# Fitting a nanobody to the sheet face of ApaG

How does a binder grip a surface made mostly of β-strands? This site on the protein ApaG mixes nonpolar side chains with serines, threonines and charged groups, so a partner must cover the greasy patches without leaving buried polar atoms short of hydrogen bonds. All structures here are computer models, and the binding effects are predicted from them rather than measured.

Target sequence: MDVSQPRIQIQVHTKYVEEQSNPELARYIFAYIITIKNHSSESVQLLSRRWLITDANGKQISVEGDGVVGQQPFIDAGDEYTYSSGTALDTPVGVMQGQYIMHDAQGKEFVVEIEPFRLAVPNILN

Starting nanobody: QVQLVESGGGLVQPGGSLRLSCAASGFISDILLMGWYRQAPGKQRELVARFIVDGSIDYADSVKGRFTISGDNAKNTVYLQMNSLKPEDTAVYYCNAMKVPWDINSPGRHYWGQGTQVTVSS

Structure prediction before any mutation:
């Protein structure tokens, strides 16, 4: 049993952004809203993120960078941090997944996995 | 631009109730979140309750069962019904909304109201 890492919960919500999209040019814009919940007894800091984005043709894009939306927030014990950002797909469906790199209260690095989540244009009927 | 206008704050005795309102105006079609935060003296601003664009609602654990967020889409307004108020609920309550990023490489924009004071005191 390893209890040395803080318990972090990731919640994701998505939205197809029709007004910024152009299906005729194979451009599908999605916003994603992420809430990072610190269920541990100590403060943590988000340092960087890594994304793998896969479209319906199997094309993959990797994105890495410091922070999220220009910030490296501290998230106090029992607190949360919510942000949104966006991505473009060439197809009306795709998947995102990745990792956050964080520091615990002692400055030790740890990784939080972000389970795959779907990006999809709504109202897809057979 | 989005403008947020709060109302309904005031002084109330412990165990009492208040209802806060937040009316949104301007370019509101792209709102992803809308809800309430609060900040007590000497403390950081914290979430109270919010709507998410997919219909989900989040509450802080400290207010579950006592506070209820609701909305009126025709008026672009969210409400916070606060029941069984306690002295620790004393804070400035802020309405918040977050919009879709203007550009996919830009952060989503947060909008804040001016805040409304809630004081729970005998």
């Amino acid at each position: 049993m390893d209890v040395s890492q803080p318990r972090i919960q990731i919640q994701v919500h998505t939205k197809y952004v029709e007004e910024q999209s152009n299906p005729e040019l194979a451009r599908y814009i999605f916003a994603y809203i992420i809430t990072i919940k610190n269920h541990s007894s100590e403060s943590v800091q988000l340092l960087s993120r890594r994304w793998l984005i896969t479209d319906a043709n199997g094309k993959q894009i990797s994105v890495e960078g410091d922070g999220v939306v220009g910030q490296q927030p501290f998230i106090d014990a029992g607190d949360e941090y919510t942000y949104s950002s966006g991505t473009a797909l060439d197809t009306p469906v795709g998947v995102m997944q990745g990792q956050y790199i964080m520091h615990d209260a002692q400055g030790k690095e740890f990784v939080v996995e972000i389970e795959p989540f779907r990006l999809a244009v709504p109202n897809i009927l057979n | 631009q989005v403008q947020l206008v709060e109302s309904g704050g005031g002084l109330v005795q412990p165990g009492g109730s208040l209802r806060l309102s937040c009316a949104a105006s301007g370019f509101i079609s792209d709102i992803l979140l809308m809800g309430w935060y609060r900040q007590a003296p000497g403390k950081q601003r914290e979430l109270v309750a919010r709507f998410i664009v997919d219909g989900s609602i989040d509450y802080a654990d400290s207010v579950k069962g006592r506070f209820t967020i609701s909305g009126d889409n025709a008026k672009n307004t969210v409400y916070l019904q606060m029941n069984s108020l306690k002295p620790e609920d004393t804070a400035v309550y802020y309405c918040n909304a977050m919009k879709v990023p203007w550009d996919i490489n830009s952060p989503g924009r947060h909008y804040w109201g001016q805040g409304t004071q809630v004081t729970v005191s005998s």

Residues are numbered sequentially along each chain, without an antibody numbering scheme. In the starting model, the binder's CDR1 lies against target K15 and I33, its CDR2 reaches target H13 and E80, and its CDR3 runs along target Y83 to G86. Each mutant is made from the template, meaning the best design so far, and every substitution is in the binder.

## CDR3 and its neighbours on the sheet

Statement: S56L/W102→H would impair recognition of ApaG, with S56→L in CDR2 and W102→H in CDR3. True?

Result: True; predicted recognition is greatly impaired. Binder S56 only grazes target H13, as binder W102 does target Q20, yet the mutant cannot be placed reliably. Such light contacts do not explain the loss, and the starting design remains the template.

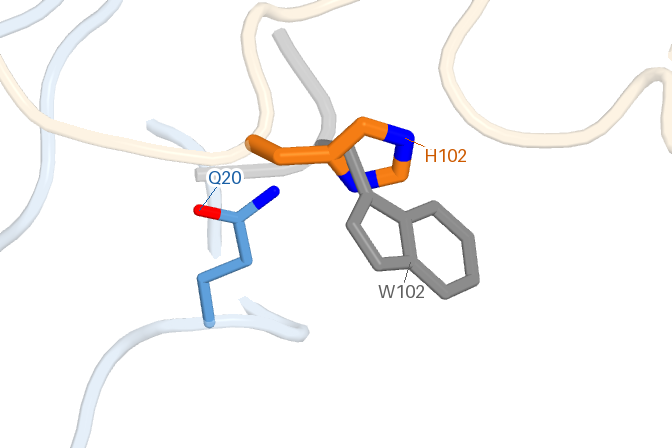
W102→H beside target Q20, with the old side chain gray, the new one orange and the target's residues blue. These views use one predicted model apiece and draw its polar contacts as dashes; the description keeps to bonds found in a majority of the models.

Does the binder bind ApaG better with V100→N?

Result: No, far worse in the prediction. V100 in CDR3 rests against target V17, and with asparagine no dependable binding mode emerges. A polar amide probably makes a poor replacement in this small nonpolar contact.

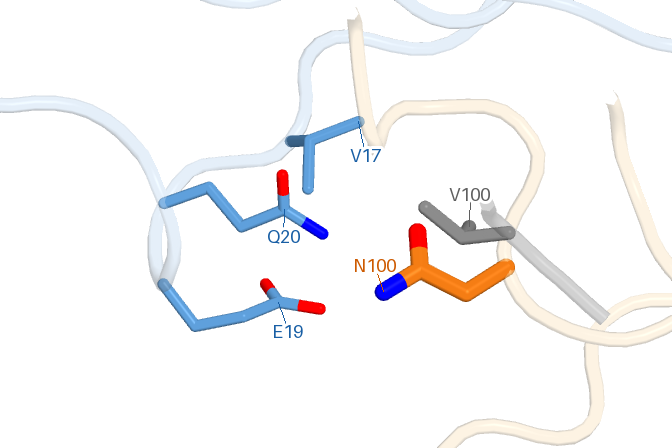
V100→N, overlaid on the earlier pose, with target V17, E19 and Q20.

Does the M98→L/W102→S mutant bind more tightly than the template does?

Result: Yes, it is predicted to bind much more tightly, and it becomes the template. In CDR3, L98 keeps methionine's contacts with target Y83 and S84 but gives up target I33. S102 forms a backbone hydrogen bond to target Q20, and binder K99 gains one to target S84, which binder P101 now touches too. The loop may sit better with these more compact residues, though neither can be credited alone.

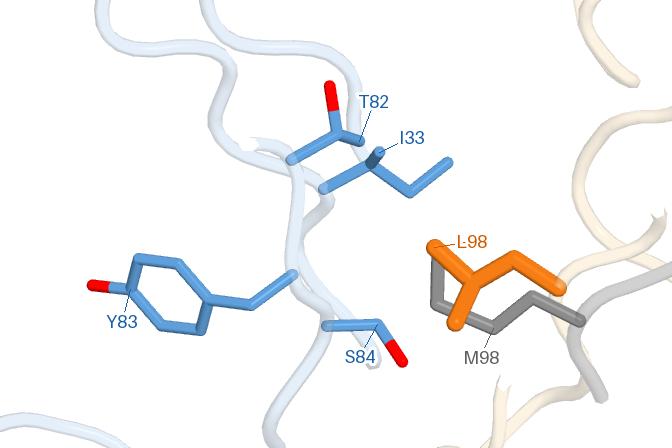
M98→L with target I33, T82, Y83 and S84.

In which direction does D30→A/S102→L/S106→G/P107→L shift affinity?

Result: Upward; predicted affinity rises, and this mutant is the new template. A30 removes a CDR1 negative charge near target E19, plausibly easing repulsion. L107 extends proline's contact with target V69 to Q71 and Y83, while the backbones of binder G106 and I104 gain hydrogen bonds to target S85 and G86, respectively. These gains appear to outweigh the loss of backbone bonds from binder positions 101 and 102 to target Q20.

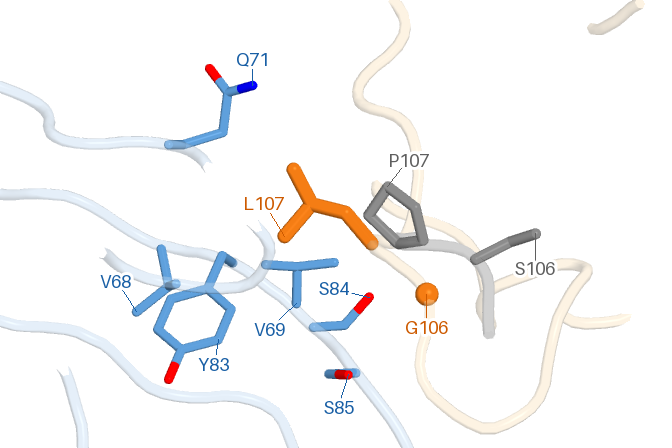
P107→L and S106→G with target V69, Q71, Y83 and S85.

Statement: I52→V/K99→T/N105→F/G108→S would impair recognition. True?

Result: True; modelled recognition is impaired, so the template stands. V52 still touches target H13, F105 lies across target G86 to A88, and S108 adds contact with target S84. However, position 99 loses its bond to target S84, binder R50 loses its bond to target T35, and binder V100 and P101 leave target V17 and S85. Local gains seem to come at the expense of the wider fit.

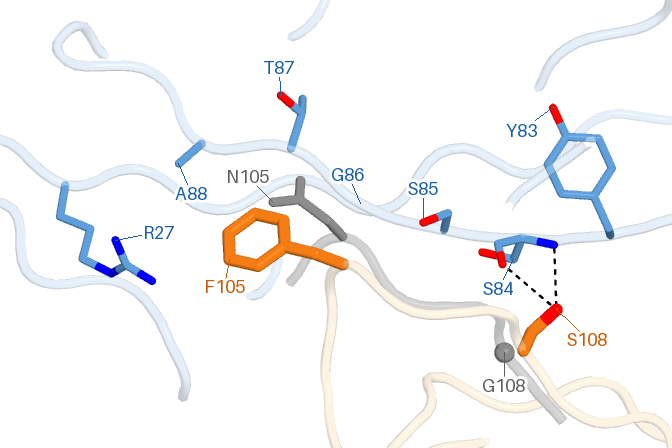
N105→F and G108→S with target R27 and Y83 to A88.

Is binding better with L98→W/V100→F?

Result: No, it is expected to be far worse. L98 fits against target Y83 and S84, and V100 against target V17 and A31. With aromatic rings at both positions the model finds no convincing complex, which suggests there is too little room beneath CDR3.

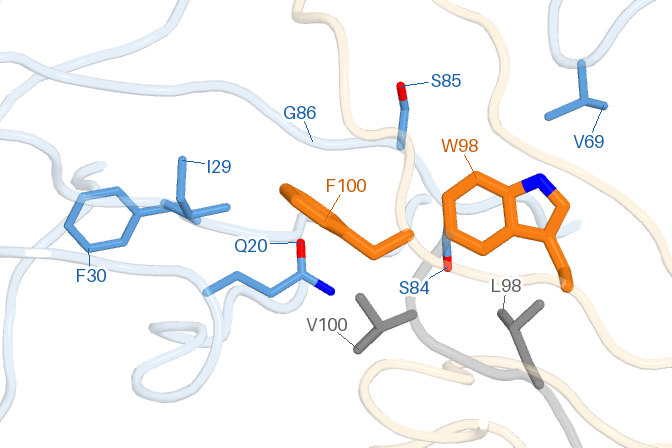
L98→W and V100→F with target Q20, I29, F30 and S84 to G86.

## Across the three loops

Does R50→G/V53→A/D54→V/G108→Y give tighter binding than the template?

Result: No, computed binding is much weaker, and the binder's placement becomes uncertain. The CDR2 substitutions remove the groups that form a salt bridge with target E80 and hydrogen bonds with target T35 and H13, and trim the side chain touching target K15. Tyrosine also adds bulk where binder G108 pairs with the backbone of target S84. Any of these could contribute.

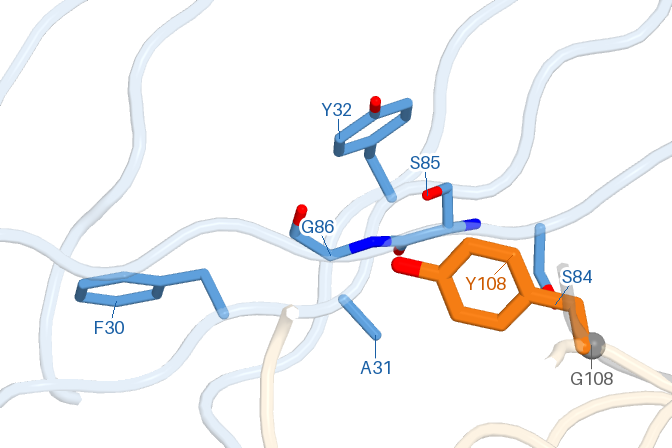
G108→Y, overlaid on the earlier pose, with target F30 to Y32 and S84 to G86.

Which way does affinity move with L32→F/V53→Y/I104→Q/G106→Y?

Result: Downward; predicted affinity drops sharply. F32 trades target I33 for V17, Y53 bonds to the backbone of target T14 and K15, and Y106 keeps the backbone bond to target S85. Q104 bonds to target T87 but abandons target I29, and binder V100 leaves target V17. The new hydrogen bonds may not repay the disturbed nonpolar contacts.

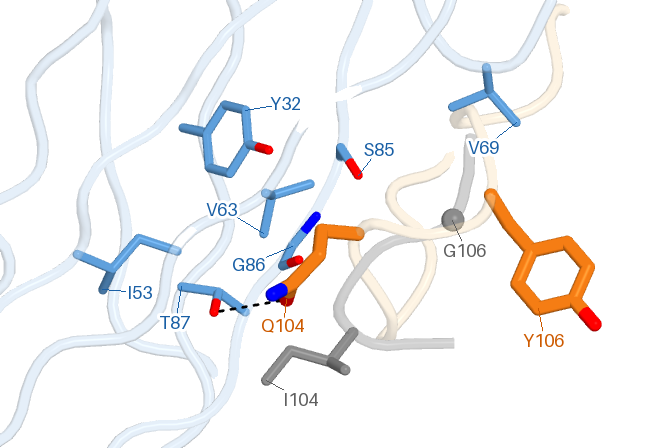
I104→Q and G106→Y, with the old binder overlaid on the new pose, near target V69 and S85 to T87.

Statement: L32→R/K99→R/P101→I/G106→F would impair recognition. True?

Result: True, and severely so in the model, which settles on no trustworthy pose. Arginine brings a charge to where L32 meets target A31, I33 and the positively charged K15, a likely mismatch. The CDR3 substitutions also alter residues holding target S84 and S85, so the cause cannot be isolated.

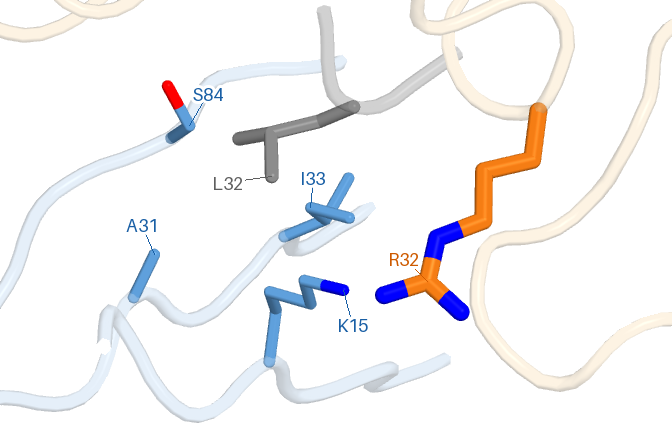
L32→R, overlaid on the earlier pose, with target K15, A31, I33 and S84.

Does the nanobody bind better with L33→Q/I104→F/N105→Y/G108→Y?

Result: No, predicted binding is far worse, with no well-defined complex. Binder L33 and N105 only brush the target, but I104 and G108 pair with the backbone of target G86 and S84. Aromatic rings crowded along this stretch may prevent that close approach.

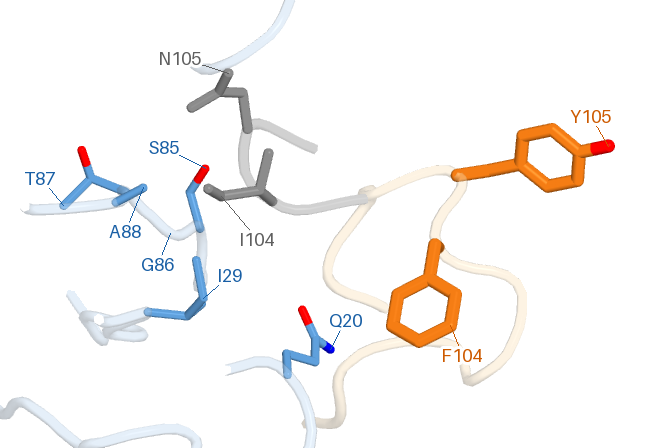
I104→F and N105→Y, overlaid on the earlier pose, with target Q20, I29 and S85 to A88.

Does the L98→D/L102→A/G106→R/G108→F mutant hold ApaG more tightly than the template?

Result: No, much less tightly by prediction. The binder shifts: D98 trades leucine's nonpolar contacts for a hydrogen bond to target S84, A102 bonds through its backbone to target Q20, and F108 lies over target S84 to G86. The backbone bonds from binder positions 99, 104, 106 and 108 disappear. Covering this strand is apparently no substitute for pairing with it.

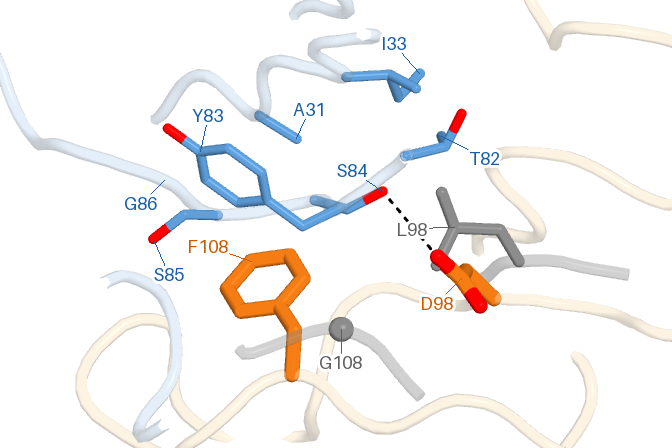
G108→F and L98→D with target A31, I33 and T82 to G86.

## Around target H13, K15 and the S84 strand

In which direction does D54→E shift affinity?

Result: Downward; affinity is predicted to drop. D54 in CDR2 rests against target H13 and hydrogen-bonds to it, whereas E54 merely skims target T14. The charge is unchanged, so the extra length is the likely problem. A new bond from binder framework residue Q44 to target D76 does not compensate.

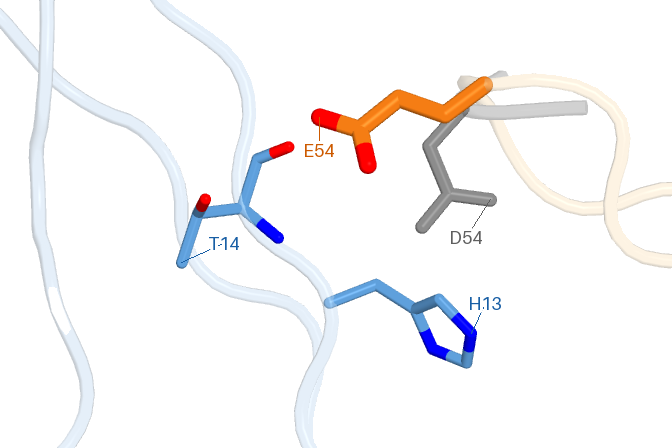
D54→E with target H13 and T14.

Statement: N105→G would impair recognition. True?

Result: Not true; predicted recognition stays about steady, and the template keeps N105. Asparagine makes only glancing contacts here, so its side chain seems dispensable. Glycine forms backbone bonds with target S85 and G86, and binder Q44 bonds to target D76, without a clear net benefit.

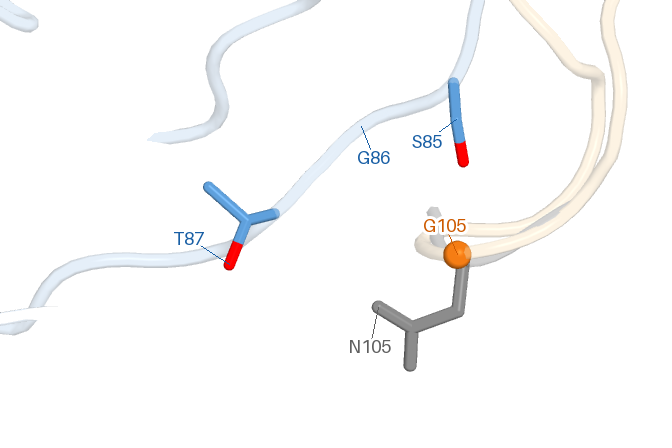
N105→G with target S85, G86 and T87.

Does the binder bind better with K99→T alone?

Result: Yes, predicted binding is better, and T99 enters the template. Both residues bond to target S84 through their backbone, so the contacts do not explain the gain; the shorter, β-branched threonine may steady the loop. This substitution also appeared alongside I52→V/N105→F/G108→S, showing that an unfavorable combination can hide a useful change.

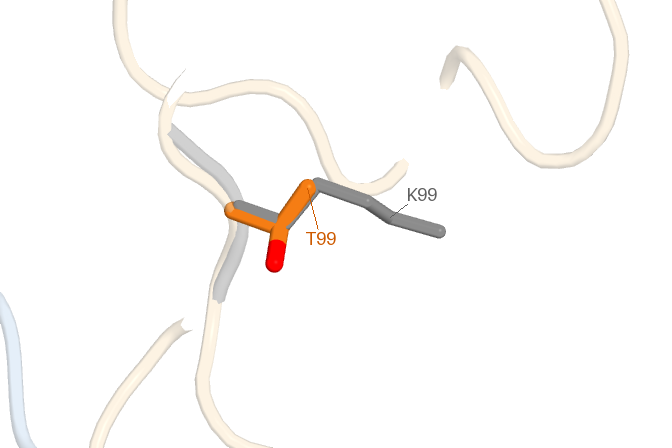
K99→T, with no target residue close enough to be drawn.

Does the L32→V/N105→V mutant bind more tightly than this template?

Result: No, it is expected to bind far less tightly and is set aside. V32 keeps target I33 but no longer reaches target K15 or A31, and binder G108 loses a backbone bond to target S84. Binder Q44 also loses contact with target D76. A backbone bond from V105 to target S85 and contact between binder V100 and target A31 seem insufficient to offset this.

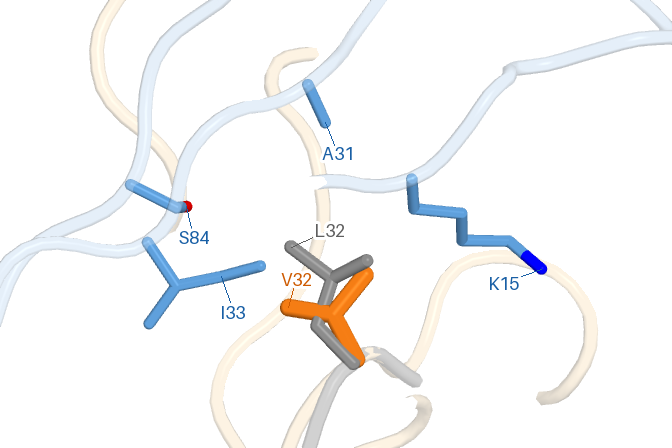
L32→V with target K15, A31, I33 and S84.

Which way does T99→H/P101→W/I104→R/G108→H move affinity?

Result: Downward; computed affinity falls steeply, and no reliable pose is found. In the template all four residues engage target S84 to G86, and I104 also covers target I29, T87 and A88. Larger side chains probably disrupt that close fit.

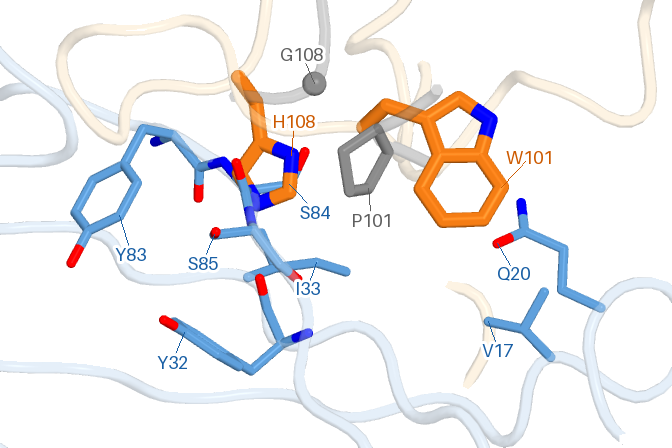
P101→W and G108→H, overlaid on the earlier pose, with target V17, Q20 and Y83 to S85.

## The interface as a whole

The best design is the template produced by K99→T. Relative to the start it carries D30→A/M98→L/K99→T/W102→L/S106→G/P107→L, and it is predicted to bind far better, with a confidently modelled interface.

Its sequence: QVQLVESGGGLVQPGGSLRLSCAASGFISAILLMGWYRQAPGKQRELVARFIVDGSIDYADSVKGRFTISGDNAKNTVYLQMNSLKPEDTAVYYCNALTVPLDINGLGRHYWGQGTQVTVSS

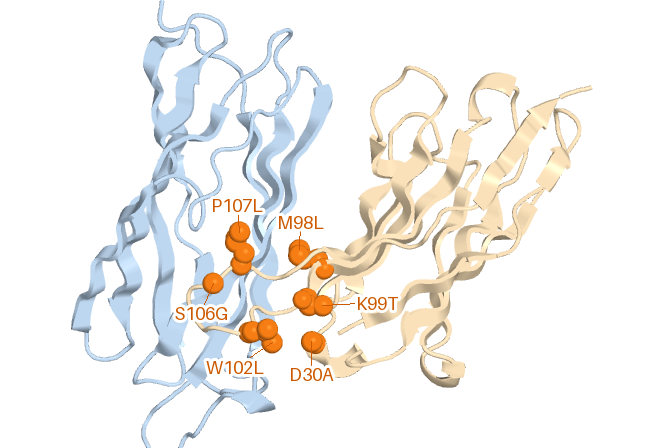
The whole complex, with ApaG pale blue, the binder pale orange and the side chains that differ from the start as orange spheres.

The predictions favor a CDR3 whose backbone hydrogen-bonds to target S84 to G86, through binder positions 99, 104, 106 and 108. Threonine is preferred to lysine at 99, and the best design has glycine at 106 and 108. Medium-sized nonpolar side chains surround these bonds: binder L32 on target K15, A31 and I33, binder L98 and L107 around target Y83, and binder I104 on target I29. In CDR2, the favored arrangement pairs R50 with target E80 and the short acid D54 with target H13.

The clearest things to avoid, each tested alone, are glutamate at binder position 54 and asparagine in place of V100. Evidence from combined substitutions also argues against replacing binder L32 or I104, putting charge or an aromatic ring at 98, or adding bulk at 101, 106 or 108. On this surface, the models favor keeping the backbone close over adding side-chain contacts.